Interviewer: The target is the lambda phage tail tube protein N-terminal domain-containing protein from Sphingomonadales.

Target sequence: MAGEGIGWGTEFHLHNGTSLIELLGVFNVGIPEATSDDVEITHYKSPDKYREFIQGLKDRGEFVVEMNYVAGSATDLLCQAALNAGDTRPFKTVLPDDAGDPAWEIEGTAYAKGYARNIPVDDRMTAQLTFRVSGNVTEGAPA

Starting binder: SEEFEREARRELDELIAAGDGRGFRALIDELILVAQDLYNQREPEAPRRLVALMEESSERWSAAREERRRARQ

The two are predicted to dock like this:
């Protein structure tokens, strides 16, 4: 049942030093996906001369949060503060159901590595906050 | 102005009371665009007041949602 009807409003929450705060105007949130490196272990005695590999360290990578930009909002100030501090902090992405209740939550820790703001003359103002995930990311139905 | 802000507050309050998440999010998105327009018009106070309203209402929405979830348990 989780996930059905989630398409209308993804939320992104970022820790401000006290609690997780939902960012205003978010319209797109990347989902950090696990990847791993291939570690080559080929040796000269390999029976059929093919390359051999084992799995290396896992990585959750980077993701981007896109939002409508409102200058001077608590969201704008928090995004700037996160970038300036460069610290690893908790985040939570929430996928709601049709009623607006959380149906799926994605949680981890990450540091902000970029905050770009786009202010076109004749279109919506947007901003993009780029994160690098540190450690793992957990997902599940809310408790 | 002030009339617009009072009406927006009333509508947000009604959506929170109704638990209408889709309606709440749609109104917030609309108000963000209004705030951007006011900023572009160089309004000194109105965009700040509207942002404060949206932030206050979003906190109240989250609290109301959490309370509904706890009541179901």
């Amino acid at each position: 049942m989780a996930g059905e009807g989630i398409g209308w409003g993804t939320e992104f929450h970022l820790h401000n030093g006290t609690s997780l705060i939902e960012l205003l105007g978010v319209f797109n949130v990347g989902i950090p996906e696990a990847t791993s490196d291939d570690v080559e272990i080929t040796h000269y005695k390999s029976p059929d001369k093919y390359r051999e590999f084992i799995q290396g360290l896992k990585d959750r990578g980077e993701f981007v949060v896109e939002m409508n930009y409102v200058a001077g909002s608590a969201t704008d100030l928090l995004c700037q503060a996160a970038l300036n501090a460069g610290d690893t902090r908790p985040f939570k992405t929430v996928l709601p159901d049709d009623a607006g209740d959380p149906a799926w939550e994605i949680e981890g820790t990450a540091y902000a590595k970029g905050y770009a703001r786009n202010i076109p003359v004749d279109d919506r103002m947007t901003a993009q906050l780029t994160f690098r995930v540190s450690g793992n990311v957990t997902e599940g139905a809310p408790a | 102005s002030e009339e617009f802000e009072r009406e927006a507050r009333r509508e947000l309050d009604e959506l929170i009371a109704a638990g209408d998440g889709r309606g709440f999010r749609a109104l917030i998105d609309e108000l963000i665009l209004v705030a951007q327009d006011l900023y572009n018009q160089r309004e000194p106070e109105a965009p700040r007041r509207l942002v404060a309203l949206m932030e206050e209402s979003s906190e109240r929405w989250s609290a109301a949602r959490e309370e509904r979830r706890r009541a179901r348990q």

Designer: The structures and binding effects, however plausible, are computed rather than measured.

Interviewer: How does Glu55→Asp in the binder change affinity for the target?

Designer: It is predicted to raise it. Glu55, on helix 3, hydrogen-bonds to the backbone of target Ala74. The shorter aspartate keeps that bond and also rests against Ala74, which suggests a closer fit, while binder Ile32 gains contact with target Asn68. Asp55 is carried forward.

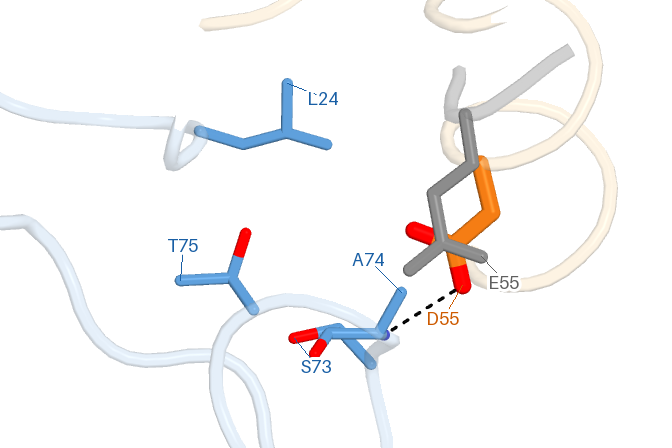
Glu55→Asp near target Leu24, Ser73, Ala74 and Thr75, with the old side chain gray, the new one orange and target residues blue. Dashes in these pictures mark polar contacts in a single prediction; the text goes by what most predictions agree on, which may be fewer bonds.

Interviewer: I'm tempted to drop Asp55→Leu + Arg65→Ile. Would I miss a better binder?

Designer: No, predicted binding falls sharply, and the model finds no reliable placement. Leucine lacks the polar group of Asp55, and isoleucine cannot replace the salt bridge from Arg65, also on helix 3, to target Glu11. This variant cannot separate their effects.

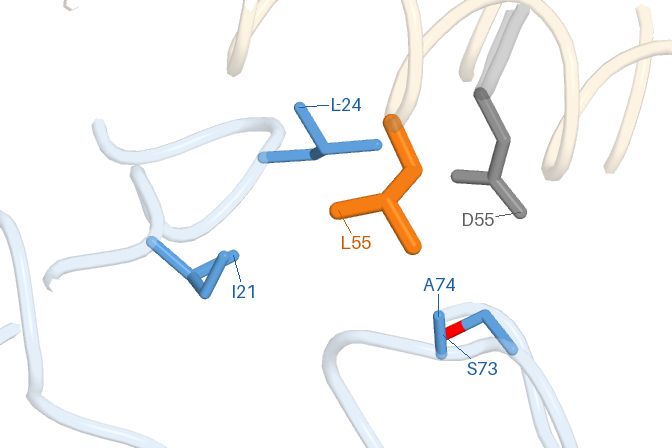
Asp55→Leu near target Ile21, Leu24, Ser73 and Ala74.

Interviewer: What is the expected affinity change for Arg72→Lys?

Designer: None to speak of. Arg72, at the end of helix 3, only grazes target Asp101, and lysine makes no lasting contact, so there seems little to lose. Binder Asp55 picks up target Ser73, but the best design so far keeps Arg72.

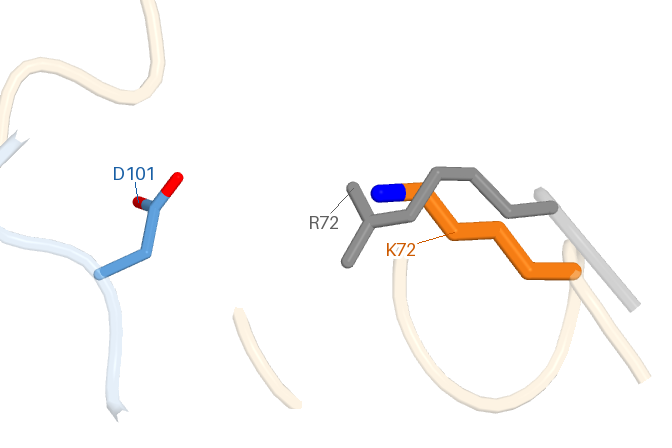
Arg72→Lys near target Asp101.

Interviewer: How does Arg22→Lys change affinity?

Designer: The prediction leaves it about unchanged. Both side chains lie against target Trp8 from helix 2. Each has a long carbon stem and a positive tip, so they probably serve equally well beside the aromatic ring. Arg22 stays.

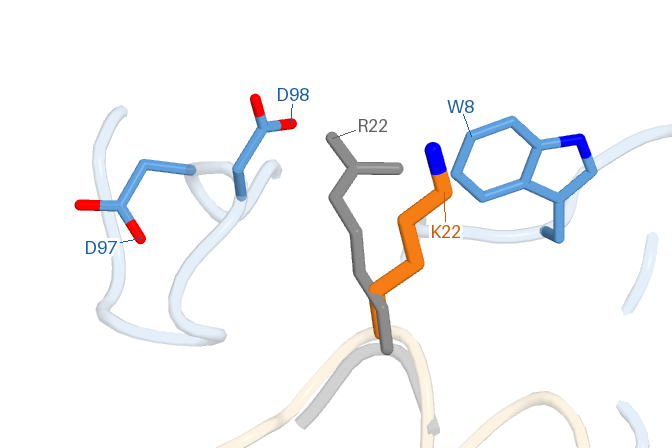
Arg22→Lys near target Trp8, Asp97 and Asp98.

Interviewer: Would skipping Gln36→Glu mean missing a better binder?

Designer: No, it is predicted to bind far worse, with no dependable docking. Gln36, on helix 2, hydrogen-bonds to the backbones of target Tyr69 and Met125 and lies against Met125. Its amide can both donate and accept hydrogen bonds. Glutamate has a similar shape but is charged and cannot donate, which likely spoils the match.

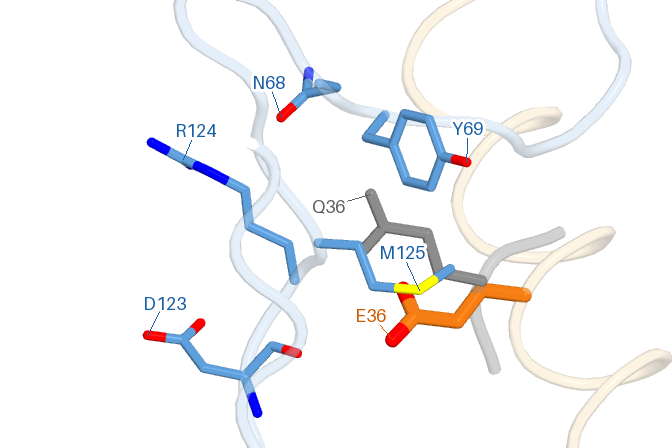
Gln36→Glu near target Tyr69, Asp123, Arg124 and Met125.

Interviewer: What change is expected for Gln36→Met + Val51→Leu?

Designer: A large decrease, again without a credible bound arrangement. Methionine cannot reproduce the bonds Gln36 makes to the target backbone. Leucine adds bulk on helix 3, where Val51 sits against target Val70 and Ser73. Either substitution, or both, could be responsible.

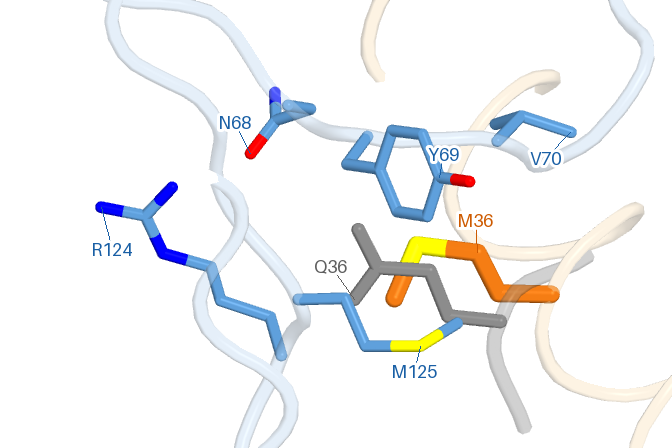
Gln36→Met near target Asn68, Tyr69, Val70 and Met125.

Interviewer: What does Ala26→Ile + Ile32→Gln do to affinity?

Designer: Predicted affinity hardly moves. On helix 2, Ile26 leans on target Trp8, which alanine scarcely reaches. Gln32 retains the contacts with target Leu24 and Val70 and hydrogen-bonds to Asn68, while binder Ser58 meets Leu24. The cost of burying a polar amide may offset these gains. Neither substitution is kept.

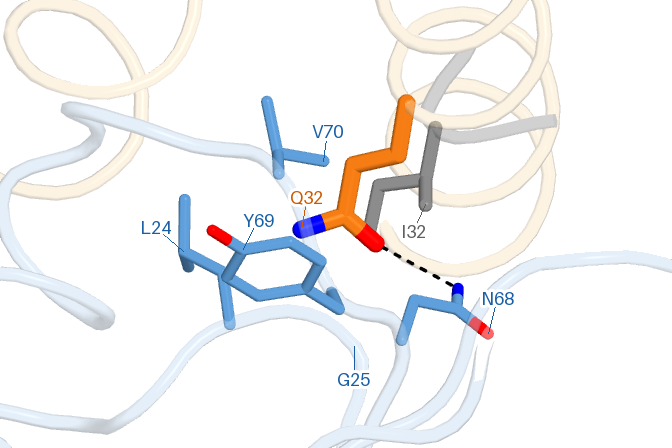
Ile32→Gln near target Leu24, Asn68 and Val70.

Interviewer: If I leave out Ile28→Tyr, do I lose a better binder?

Designer: No, modelled binding is much weaker. Ile28, on helix 2, just brushes target Leu24, and tyrosine makes fuller contact. Meanwhile binder Arg25 leaves target Gly9 and Thr10 for salt bridges with Glu11 and Glu22. The large ring may disturb how the helix sits, but these contacts do not clearly explain the loss.

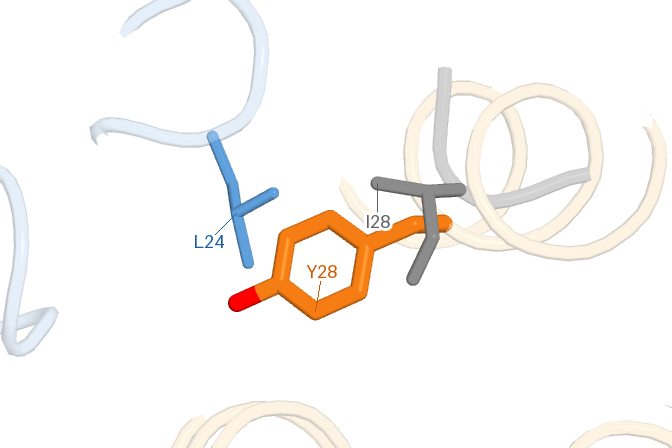
Ile28→Tyr near target Leu24.

Interviewer: What is the expected affinity change for Asp55→Ile?

Designer: A steep drop, and the binder has no well-defined position on the target. Isoleucine's side chain cannot hydrogen-bond to the backbone of target Ala74 as aspartate can. It also branches close to the helix backbone, so it may fit too awkwardly to compensate. Asp55 stays.

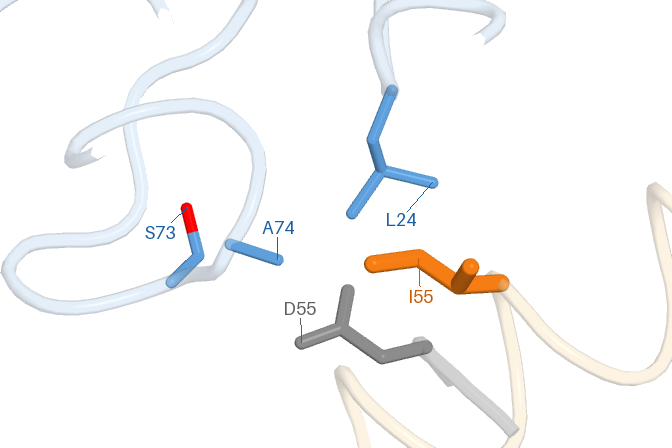
Asp55→Ile near target Leu24, Ser73 and Ala74.

Interviewer: How does Gln36→Leu + Asn40→Met affect affinity?

Designer: It is predicted to lower it greatly. Leu36 touches target Asn68 and Val70 but gives up the backbone bonds to Tyr69 and Met125. A turn along helix 2, Met40 reaches target Asp122, whereas Asn40 skims Met125. Binder Arg25 also loses its bond to target Val26, and binder Ile32 leaves target Val70. Nonpolar contact seems a poor trade for the bonds of Gln36, though Met40 may share the blame.

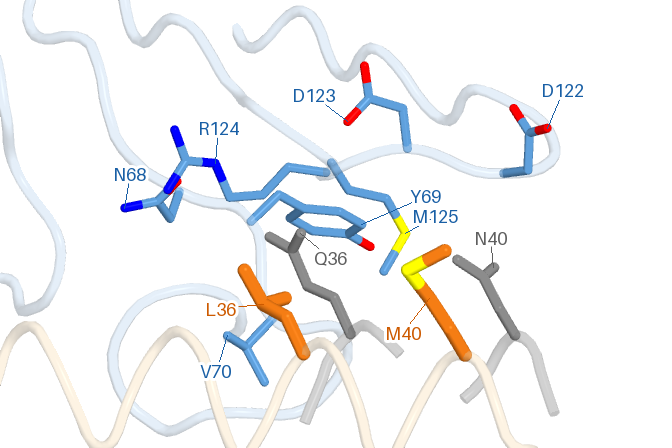
Gln36→Leu + Asn40→Met near target Asn68, Tyr69, Val70, Asp122 and Met125.

Interviewer: I'm tempted to drop Asp29→Ala from the panel. Would I miss an improvement?

Designer: No, predicted binding declines. Asp29, on helix 2, has only a glancing contact with target Gly25, and alanine has none that persists. Binder Arg25 again swaps target Gly9 and Thr10 for Glu11 and Glu22. Aspartate might help position that arginine from a turn away, but the cause of the decline is uncertain.

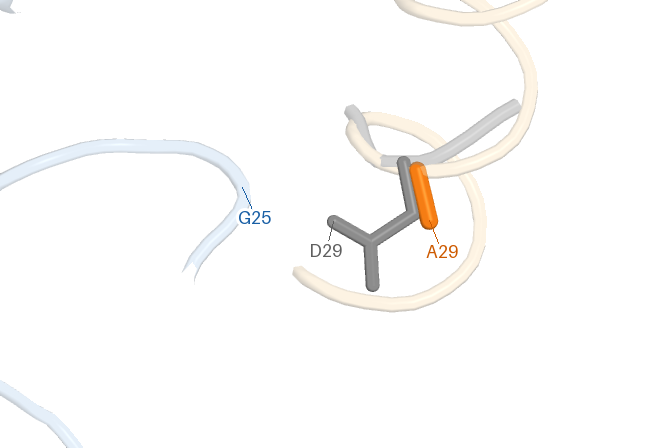
Asp29→Ala near target Gly25.

Interviewer: What should I expect from Met54→Val?

Designer: No appreciable change in computed affinity. Either residue on helix 3 only just reaches target Leu24, so the position appears peripheral. Binder Leu33 takes over from Ile32 against target Asn68, and binder Ser58 meets Leu24, without net benefit. Met54 stays.

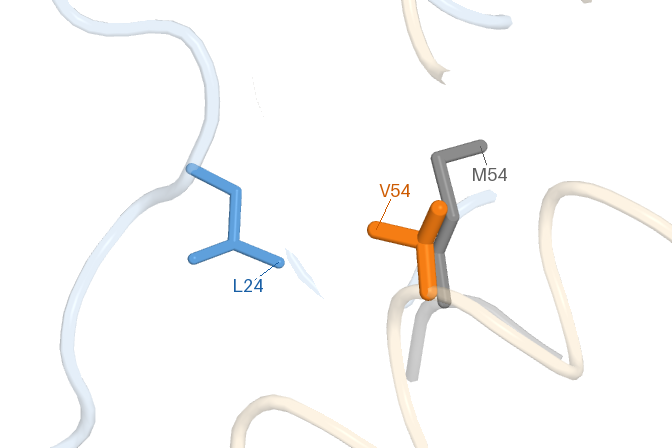
Met54→Val near target Leu24.

Interviewer: How does Asn40→Lys + Pro47→Tyr change affinity?

Designer: It raises predicted affinity. Where Asn40 hardly reaches target Met125, lysine lies along it and hydrogen-bonds to the backbones of Pro120 and Asp123. A long side chain tipped with an amine suits a loop's exposed carbonyls. On helix 3, Pro47 has no stable contact, but tyrosine rests on target Val70 and bonds to the backbone of Ala71. Binder Tyr39 and Ser58 also gain contact with target Met125 and Leu24, respectively. Either substitution may contribute, and both are carried forward.

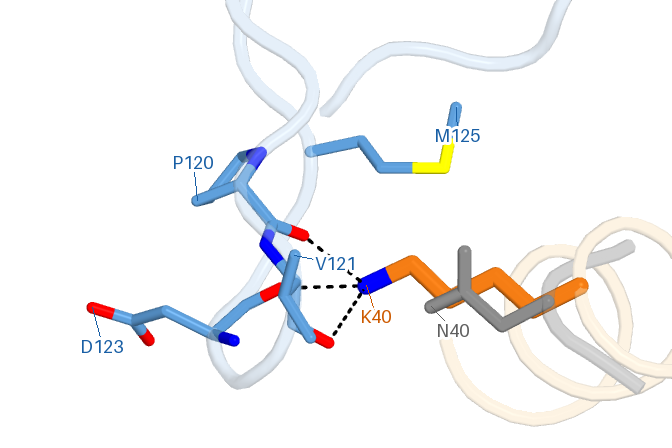
Asn40→Lys near target Pro120, Val121, Asp123 and Met125.

Interviewer: Would dropping Asp55→Trp cost me a better binder?

Designer: No, it is predicted to bind about as well as the best design so far. Tryptophan gives up target Ala74 but spreads across Leu24, Val70, Ser73 and Thr75, hydrogen-bonding to Thr75. The broad surface and replacement bond may compensate, so bulk can be tolerated here. Asp55 is retained.

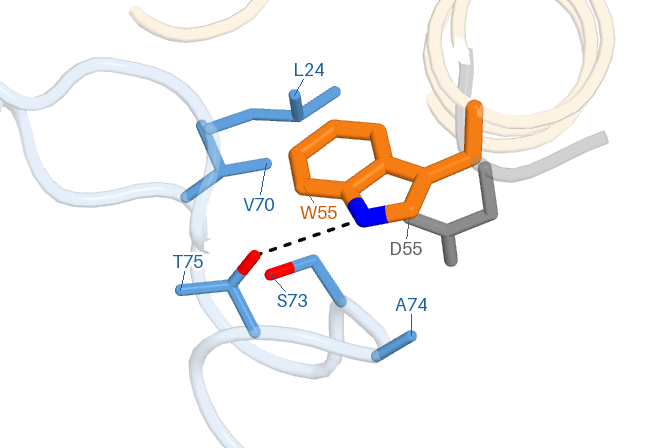
Asp55→Trp near target Leu24, Val70, Ser73, Ala74 and Thr75.

Interviewer: What is the expected affinity change for Arg65→Glu?

Designer: An increase. Arg65 forms a salt bridge with target Glu11, bonds to the backbone of Gly100 and touches Pro102. Glutamate holds none of these, and binder Arg22 also leaves target Trp8, so the contacts do not explain the gain. Glutamate might stabilize helix 3 by pairing with nearby binder arginines, but that is conjecture. Glu65 is carried forward.

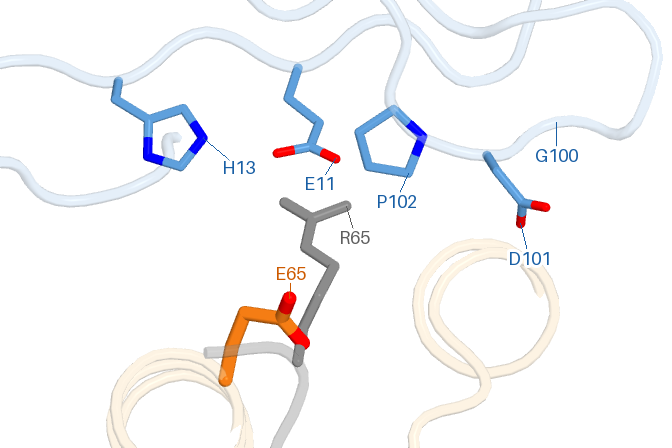
Arg65→Glu near target Glu11, Gly100, Asp101 and Pro102.

Interviewer: How does Tyr39→Leu + Asp55→Phe change affinity?

Designer: The prediction is that it falls. On helix 2, Tyr39 lies against target Met125, whereas leucine merely grazes Ala71. Phe55 contacts target Leu24, Ser73, Ala74 and Thr75 but makes no hydrogen bond. Binder Tyr47 slips off target Val70, although binder Arg22 regains target Trp8 and bonds to the backbone of Asp97. Lost aromatic packing or the missing bond at position 55 could matter. Neither substitution is kept.

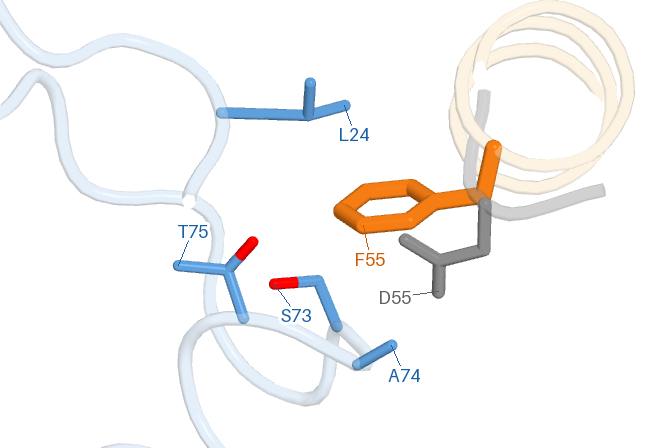
Asp55→Phe near target Leu24, Ser73, Ala74 and Thr75.

Interviewer: Which design comes out best overall?

Designer: The one carrying Asn40→Lys + Pro47→Tyr + Glu55→Asp + Arg65→Glu. It is predicted to bind far better than the starting binder, and its interface is modelled with confidence.

Final binder: SEEFEREARRELDELIAAGDGRGFRALIDELILVAQDLYKQREPEAYRRLVALMDESSERWSAAEEERRRARQ

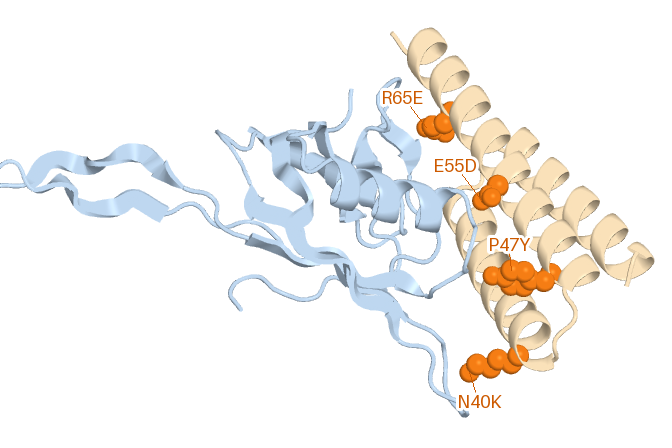
The whole final complex, with the target pale blue, the binder pale orange and side chains that differ from the start as orange spheres.

Interviewer: What does this target want from a binder?

Designer: The predictions favor side chains that hydrogen-bond to the backbone of the target's loops while lying against nearby nonpolar residues. On binder helix 2, that means the amide of Gln36 for target Tyr69 and Met125, and a long donor such as Lys40 for the loop from Pro120 to Asp123. On helix 3, it means Tyr47 for target Val70 and Ala71, and the short Asp55 for Ala74. Lys40 and Tyr47 are supported only as a pair, and tryptophan, which also makes a hydrogen bond, does about as well as aspartate at position 55.

Around these, binder Ile28, Ile32 and Val51 cover the target's Leu24 and Val70 patch, binder Tyr39 covers target Met125, and binder Arg25 pairs with target Glu11 and Glu22. Binder positions 22, 54 and 72 tolerate the modest changes described, and position 65 favors glutamate despite the lost salt bridge.

The predictions argue against replacing Gln36, and against isoleucine at binder position 55, tyrosine at 28 or alanine at 29. Added contact alone does not reliably improve predicted binding, especially when it costs a hydrogen bond to the target's backbone.